Shaping a minibinder against FadD13

This site on the bacterial long-chain-fatty-acid–CoA ligase FadD13 poses a mixed chemical problem. It offers a strand whose backbone can form hydrogen bonds, flanked by nonpolar side chains and basic residues, so a binder has to cover greasy surface without leaving polar groups buried and unpaired. All structures and binding effects here are computed, not measured.

The target sequence is: MTRRKFDPEATLDLVDRHQATGLCVVPVMFDRIMDLPDEVRRRYSCRSLRFATASGSRMRPDVVTRFMDEFGDVIYNNYNATEAGMIATATPADLRAAPDTAGKPAVGTEIRILDSEFREVPTGEVGQIFVRNSNRFDGYTSGSTKDFHQGFMASGDVGRLDDAGRLYVVGRDDEMIVSGGENVYPIEVEKTLMAHPDVAEAAVLGVDDEQYGQRLAAFVVLADGSTVGADALKQHVRENLANYKVPREVVVLDELPRSSTGKIVRRDLLDRLSG

The starting binder, 94 residues long, is: SEDEVEVPPDLLGDNARMVPFDPDENTAYVVKLKHNKKDDTYDLYIFIDDDDEDDDEIEKQAQRVKKFIAAFFGIDEKKITLYNVDDDDDDDDN

This is the structural model for those sequences.
């Protein structure tokens, strides 16, 4: 049996022809709809839509905004984790106020942001996302009891809450780098590198290091025509972040290795260091 | 449509567990959810354009979408009547 692949234009056509009220998708399908040429996409008003739902991963903020500008305030995104269950739901109002949010705690769910000593961090600060909810999931996950603290289960992700109670997922806990006893989240360094006008893409990894436990290695793709050097990029990070977050190495690549889903393939990056 | 569902932002289900879509199938599900206010029931139309599927597989997919919709909106599944709408080649009214 062969299934047809998702066709963004045919999907919009189906919504209009049947005056459908709902669309149930995965987040990347919003990207593909908004990648249609404007003249193609504009053929379909889809004004009947009342909701468009996605589940699992965080959506791209720019795509969320563009989709809702064109098709209405209809996106609902659910953030969950396999072992922790439902964590947060972003409504259209949440996404309008903060298009990069995972939303507010799901009904019956409590979220705490904890440091490595299981203390709550101040609002706005990054920490481990811990969850407790009334739809209790059994402890048949990986068998790790260390993931529980006072009835809260670790989600495996790190993030922060804002003053309105909205959650922002920053990264994976297992991607955290410990360098010289300091915790570094790769995304923070990556964002700082990408703020440099000559950097098109960046990925940061922890590399085993006898002296520091791990050291930071950055892999960058430069903007067309740029010749900026590694030392200049390190200085850029030093000017914007604490010194322990400065990569020991900056490797310039023609492209970052990505899987068929667009995710960075860490093994391929590590292999580039060994070669 | 006369009794279409109004989906206000606060119509989020109390049941926080979501039934995921089949993640290894690149399929968007197009639906119409209607609320029958008189008896507080719902009609869920699912528009499937996949003529390579047999009827049993289409029904399994439709049931997964029904469970997801029920969980997402906090609707008792027993209140939802499912209609699989085949978008075949007899439909030329577009």
């Amino acid at each position: 049996m062969t299934r047809r692949k998702f066709d963004p234009e045919a999907t919009l056509d189906l919504v209009d022809r049947h005056q459908a009220t709902g669309l149930c998708v995965v987040p990347v399908m919003f990207d593909r709809i908004m990648d249609l040429p404007d003249e193609v996409r504009r053929r379909y008003s889809c004004r009947s839509l009342r909701f468009a739902t996605a589940s699992g991963s965080r959506m791209r903020p720019d795509v969320v905004t563009r989709f809702m500008d064109e098709f209405g305030d209809v996106i609902y995104n659910n953030y969950n984790a396999t072992e922790a269950g439902m964590i947060a739901t972003a409504t259209p109002a949440d996404l309008r106020a903060a298009p990069d949010t995972a939303g507010k705690p799901a009904v019956g769910t409590e979220i705490r942001i904890l440091d490595s000593e299981f203390r709550e961090v101040p609002t706005g600060e990054v920490g481990q996302i811990f969850v407790r909810n009334s739809n209790r999931f059994d402890g048949y996950t990986s068998g790790s009891t260390k993931d529980f603290h006072q009835g809260f289960m670790a989600s495996g992700d790190v993030g922060r809450l804002d003053d309105a109670g909205r959650l922002y997922v920053v990264g994976r806990d297992d991607e955290m780098i410990v360098s010289g006893g300091e915790n570094v989240y790769p995304i923070e360094v990556e964002k700082t590198l990408m703020a440099h006008p000559d950097v098109a893409e960046a990925a940061v990894l922890g590399v085993d290091d006898e002296q520091y436990g791990q050291r930071l290695a950055a892999f960058v793709v430069l903007a067309d025509g740029s010749t900026v050097g590694a030392d200049a990029l390190k200085q850029h990070v030093r000017e914007n972040l604490a010194n322990y977050k400065v990569p020991r190495e900056v490797v310039v690549l023609d492209e970052l290795p990505r899987s068929s889903t667009g995710k960075i393939v860490r093994r391929d990056l590590l292999d580039r260091l060994s070669g | 449509s006369e009794d279409e569902v109004e989906v206000p932002p606060d119509l989020l289900g109390d049941n926080a567990r979501m039934v995921p879509f089949d993640p290894d199938e690149n399929t968007a599900y197009v639906v119409k959810l209607k609320h029958n206010k008189k008896d507080d029931t719902y009609d869920l139309y699912i528009f499937i354009d996949d003529d390579d599927e047999d009827d049993d597989e289409i029904e399994k997919q439709a049931q997964r979408v029904k469970k997801f919709i029920a969980a997402f909106f906090g609707i008792d599944e027993k209140k939802i009547t499912l209609y699989n709408v085949d978008d075949d080649d007899d439909d030329d009214d577009n």

At the outset, binder Tyr29 and Val31 pair with the target strand from Thr21 to Cys24, while a binder helix rests against target Phe51, Thr53 and Tyr76. Each mutant is made from the working design, the best so far, and compared with it. Residues belong to the binder unless labelled as the target's.

The first mutant carries p.Pro9Val and p.Leu33Asn, and predicted affinity decreases. Loop residue Pro9 only grazes target Tyr76 and Thr91, and valine makes no lasting contact. On the pairing strand, Asn33 keeps the backbone hydrogen bond to target Thr21 and adds another. That bond may not repay the cost of desolvating an amide, or losing proline may loosen the loop. Neither substitution is kept.

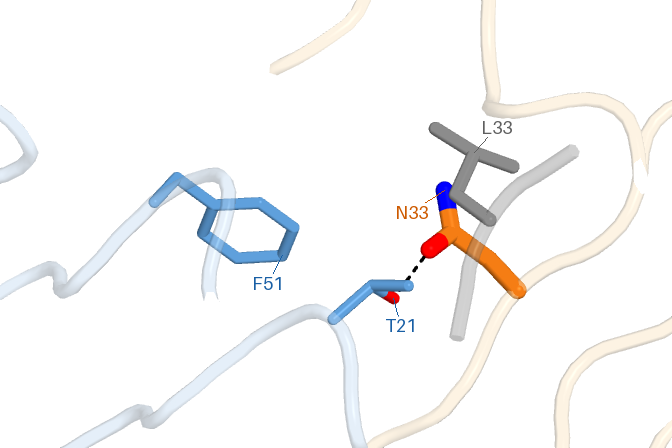
The p.Leu33Asn site beside target Thr21 and Phe51, with the old side chain gray, the new one orange and target residues blue. In every panel, a dashed line is a polar contact in that particular model; only those that persist from model to model count as bonds in the text.

With p.Arg17His and p.Asn26Glu, predicted affinity is essentially unchanged. His17 gives up arginine's hydrogen bond to the backbone of target Asn135 and its packing against target Phe137. Glu26 retains the backbone pairing with target Phe6 and gains a salt bridge to target Arg32. These loop changes may cancel, and the working design stands.

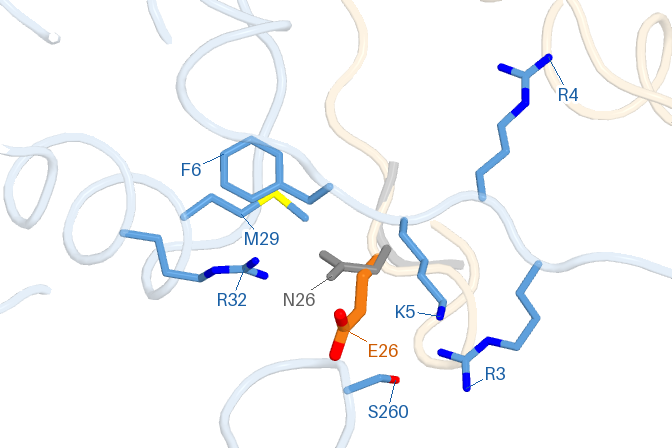
The p.Asn26Glu site with target residues including Phe6, Met29 and Arg32.

Combining p.Asp14Met with p.Gln61Leu leaves the modelled interaction about as strong. Loop residue Asp14 merely brushes target Val107 and Asn135, methionine finds no steady partner, and helix position 61 engages the target in neither form. Both positions seem peripheral, and neither change is adopted.

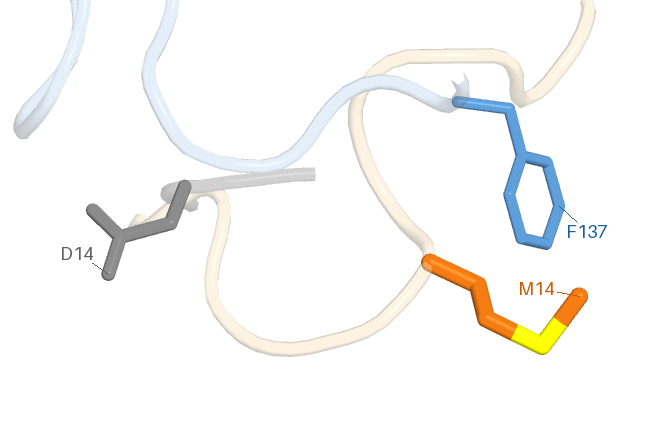
The p.Asp14Met site and target Phe137, with the old binder overlaid on the new pose.

The mutant with p.Pro23Leu and p.Leu33Ile is superior by the score. Leu23 reaches from its loop to target Val25, a nonpolar contact that proline lacked, while Ile33 preserves the backbone bond to target Thr21. The binder also shifts, bringing Leu12 against target Phe51, and Gly13 and Ala16 against target Tyr76. Added packing and isoleucine's preference for strands could both contribute. This becomes the working design.

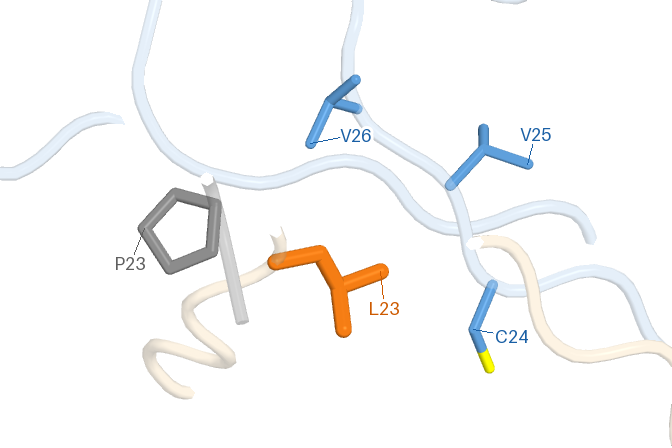
The p.Pro23Leu site with target Cys24, Val25 and Val26, the old binder overlaid on the new pose.

After p.Phe72Tyr and p.Phe73His, the modelled interaction gets weaker. Both helix phenylalanines lie against target Phe51. His73 keeps that contact, but Tyr72 exchanges it for target Asn78, and the binder moves, parting Gly13 and Ala16 from target Tyr76. More polar rings probably suit this patch less well, and the phenylalanines stay.

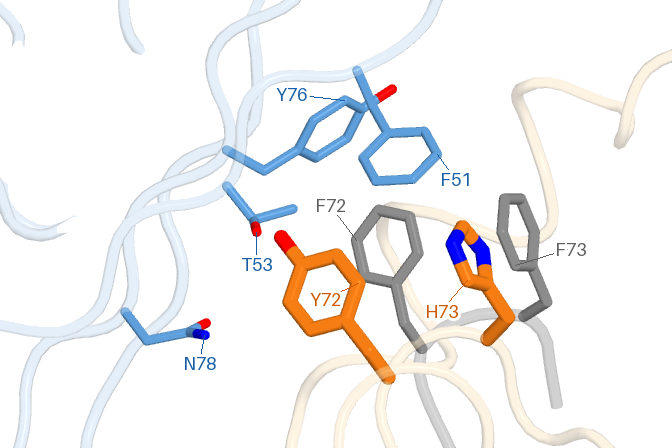
The p.Phe72Tyr and p.Phe73His sites with target Phe51, Thr53, Tyr76 and Asn78.

Predicted affinity decreases with p.Arg17Ile and p.Asn26Tyr. In the working design these loop positions only skim the target, and neither replacement builds a firm contact. The harm may be indirect, since the binder shifts and loses the contacts of Gly13 and Ala16 with target Tyr76, and of Met18 with target Thr53. The pair is dropped.

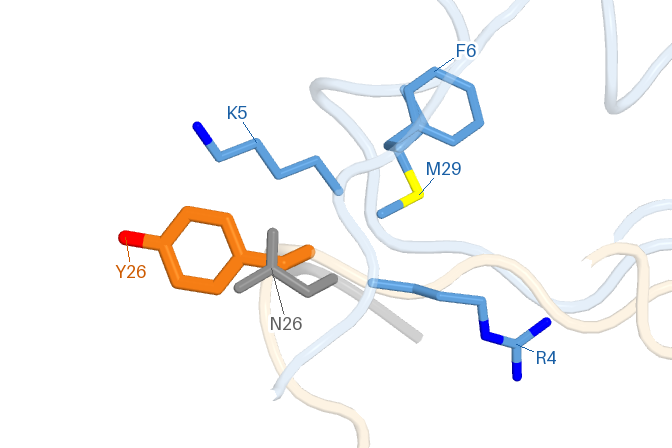
The p.Asn26Tyr site with target Arg4, Lys5, Phe6 and Met29.

With p.Asp50Gly and p.Asp91Ser, predicted affinity increases. Neither aspartate has a steady target contact, nor does Ser91, and Gly50 only brushes target Arg3 to Phe6. The gain appears next door on the second strand, where Asp49 now packs against target Phe6 and hydrogen-bonds to the backbone of target Asp7 and Thr11. Glycine's flexibility may let its neighbor settle, although the substitutions are not tested separately. Both join the working design.

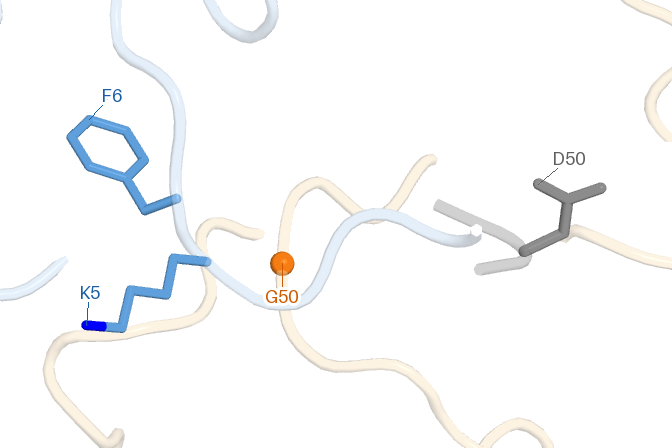
The p.Asp50Gly site with target Lys5 and Phe6, the old binder overlaid on the new pose.

A mutant bearing p.Asp51Gln and p.Asp90Trp is inferior by the score. Loop residue Asp51 pairs backbone to backbone with target Arg4, whereas glutamine hardly reaches it and removes a negative charge near a basic stretch. Trp90 adds packing against target His18, but Glu6 loses its salt bridge to target Arg50. The new aromatic contact apparently cannot compensate, and the mutant is set aside.

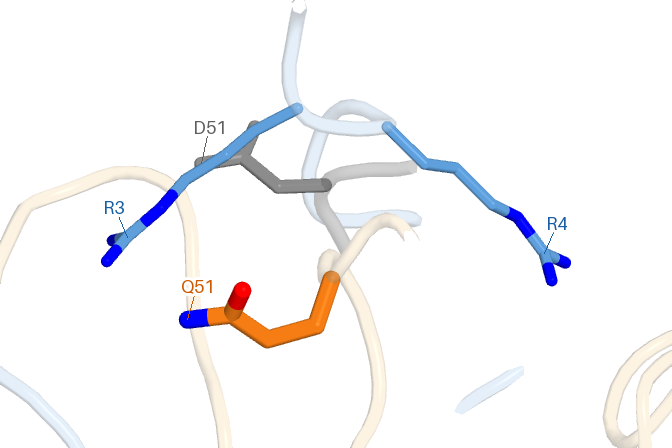
The p.Asp51Gln site beside target Arg3 and Arg4.

Introducing p.Pro20Asp and p.Val30Ile weakens the modelled interaction. Pro20 rests against target Asn78 and Met86, contacts that aspartate loses, and nearby Met18 leaves target Ala54 and Ser55. On the pairing strand, Ile30 reaches further, to target Thr11 and Leu23, but Phe47 loses target Leu14. Either a disturbed loop or crowding could be responsible, and neither change is retained.

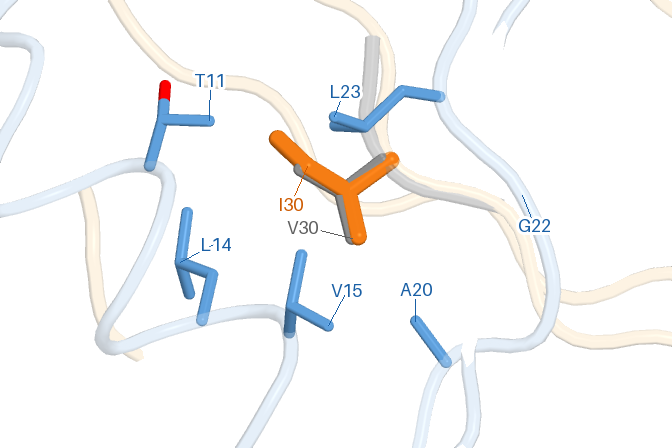
The p.Val30Ile site with target residues including Thr11, Leu14, Val15 and Leu23.

The pair p.Met18Glu and p.Glu25Pro decreases predicted affinity. Met18 nestles among target Thr53 to Ser55, Tyr76 to Asn78, and Thr89. Glutamate abandons all of this and just grazes target Gly85, plausibly because burying a charge is costly. Pro25 also forfeits packing against target Val28, and the binder shifts. The working design is unchanged.

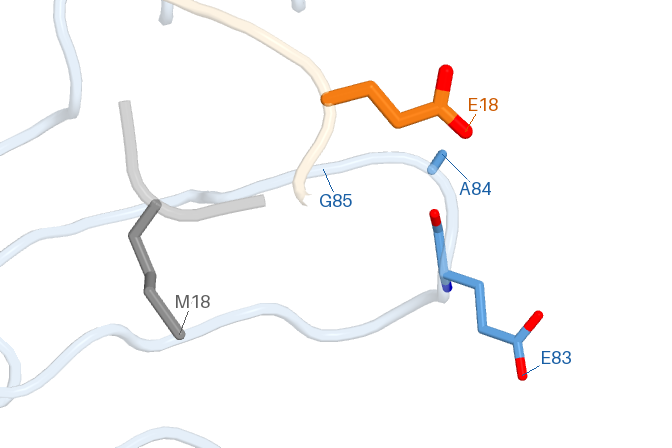
The p.Met18Glu site with target Glu83, Ala84 and Gly85, the old binder overlaid on the new pose.

When p.Pro20Asp comes with p.Asp86Glu, the modelled interaction gets weaker. Asp20 now hydrogen-bonds to target Asn80, but again loses proline's packing. Position 86 has no stable target contact in either form, so the two Asp20 mutants together suggest that proline's rigid, nonpolar ring matters. Pro20 and Asp86 remain.

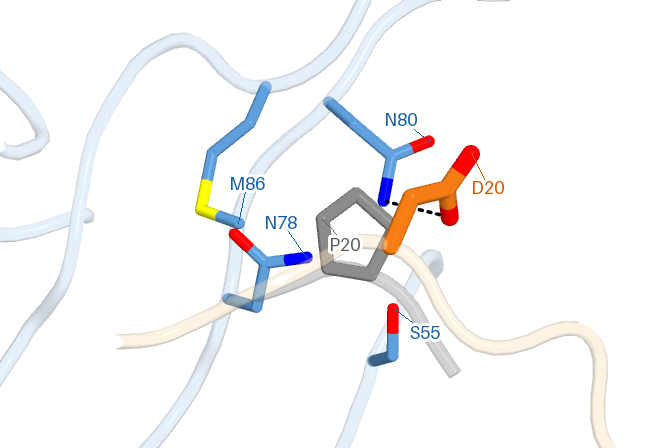
The p.Pro20Asp site with target Ser55, Asn78, Asn80 and Met86.

The combination of p.Phe47Ile and p.Asp49Lys is inferior by the score. On the second strand, Phe47 spans target Leu14 and His18, while the smaller isoleucine holds only the histidine. Lys49 loses aspartate's hydrogen bonds and places a positive charge near target Arg17. Lost contacts and repulsion probably both count, and the pair is discarded.

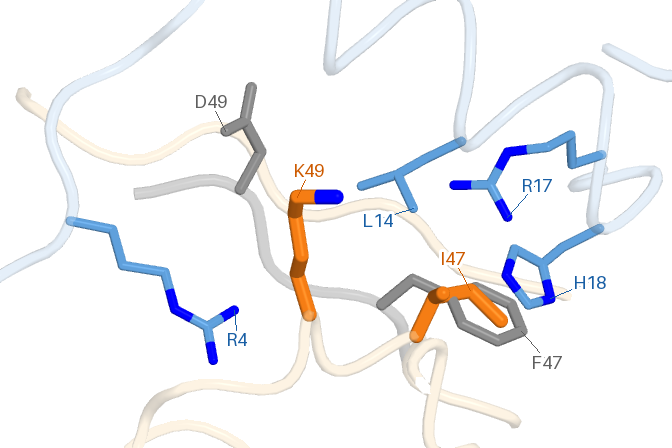
The p.Asp49Lys and p.Phe47Ile sites with target Arg4, Leu14, Arg17 and His18, the old binder overlaid on the new pose.

With p.Ala16Gln and p.Lys32Met, predicted affinity decreases sharply. Small Ala16 fits against target Tyr76, but glutamine makes only glancing contacts elsewhere, and its loop neighbors Leu12, Gly13 and Met18 lose contacts too. Met32 still meets target Ala20, yet lacks lysine's hydrogen bond to the backbone of target His18 and its packing against target Gln19. Disturbing loop and strand together may explain the large drop. Neither change is kept.

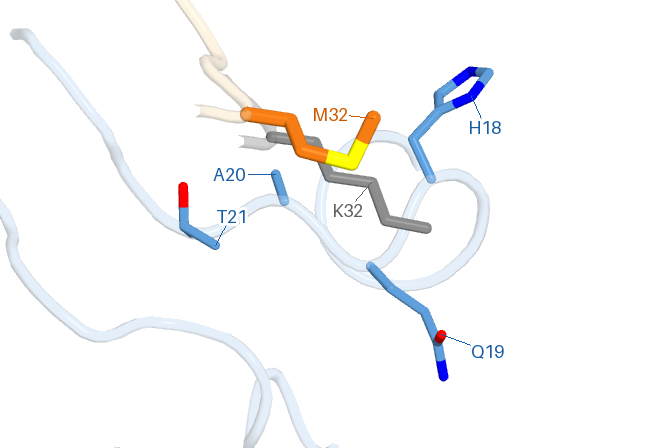
The p.Lys32Met site with target His18, Gln19, Ala20 and Thr21.

The substitutions p.Thr27Val and p.Ala28Lys make the modelled interaction much weaker. Val27 loses threonine's light touch on target Phe6 and Met29. Lys28 keeps alanine's packing against target Phe6 and adds target Thr11, but the binder shifts, costing Leu12 and Met18 contacts. A long, charged side chain may fit poorly at this end of the pairing strand, though valine could share the blame. Both are rejected.

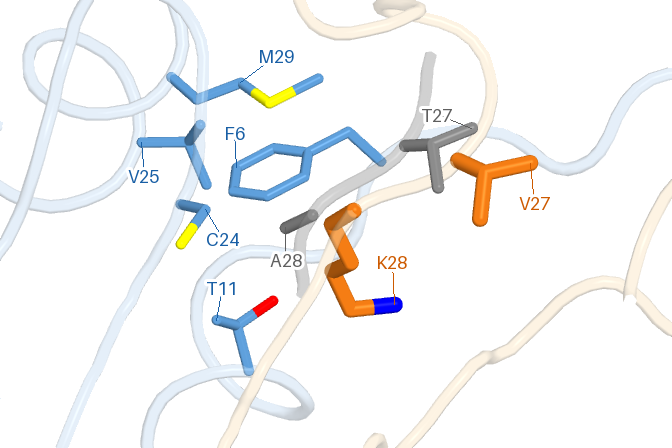
The p.Ala28Lys and p.Thr27Val sites with target residues including Phe6, Thr11 and Met29.

For p.Leu23Pro with p.Val30Phe, predicted affinity decreases. The restored proline still meets target Val25, trading target Cys24 for target Val26. Phe30 touches more of the target than valine does, but the binder moves and Met18 loses target Thr53 to Ser55. As with Ile30, extra bulk may cost contacts elsewhere, although neither mutant isolates that effect. The working design stands.

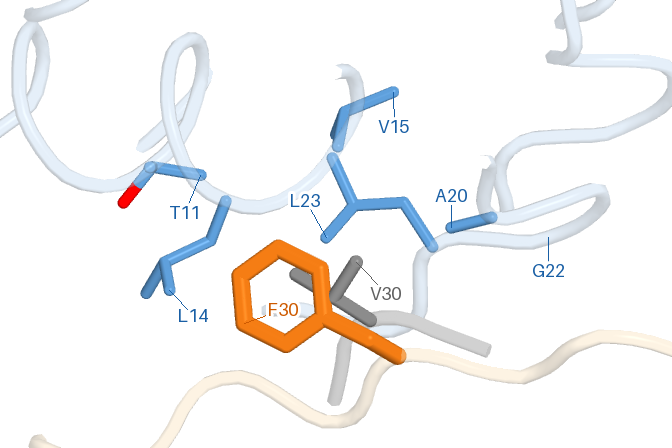
The p.Val30Phe site with target residues including Leu14, Val15, Ala20 and Leu23.

The best design overall carries p.Pro23Leu, p.Leu33Ile, p.Asp50Gly and p.Asp91Ser. It is superior to the start by the score, and its interface is predicted with confidence.

Its sequence is: SEDEVEVPPDLLGDNARMVPFDLDENTAYVVKIKHNKKDDTYDLYIFIDGDDEDDDEIEKQAQRVKKFIAAFFGIDEKKITLYNVDDDDDSDDN

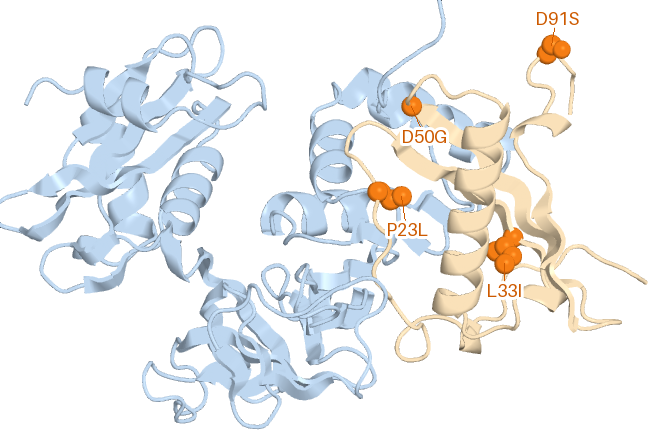
The whole final complex, with the target pale blue, the binder pale orange and side chains that differ from the start as orange spheres.

For this target, the predictions favor backbone pairing through binder positions 29 to 33, with compact side chains at 28 and 30, lysine at 32 and a nonpolar residue at 33. Phenylalanines at 72 and 73 cover target Phe51, and another at 47 covers target Leu14 and His18. In the long loop, they favor small Ala16, enclosed Met18, rigid Pro20 and nonpolar Leu23, and near the target's amino terminus, hydrogen-bonding Asp49 and Asp51 around Gly50. Because the substitutions come in pairs, these individual preferences remain inferences. The predictions disfavor negative charge at 18 or 20, lysine at 28 or 49, more polar rings at 72 and 73, and extra bulk at 16 or 30 that may unseat the rest of the interface.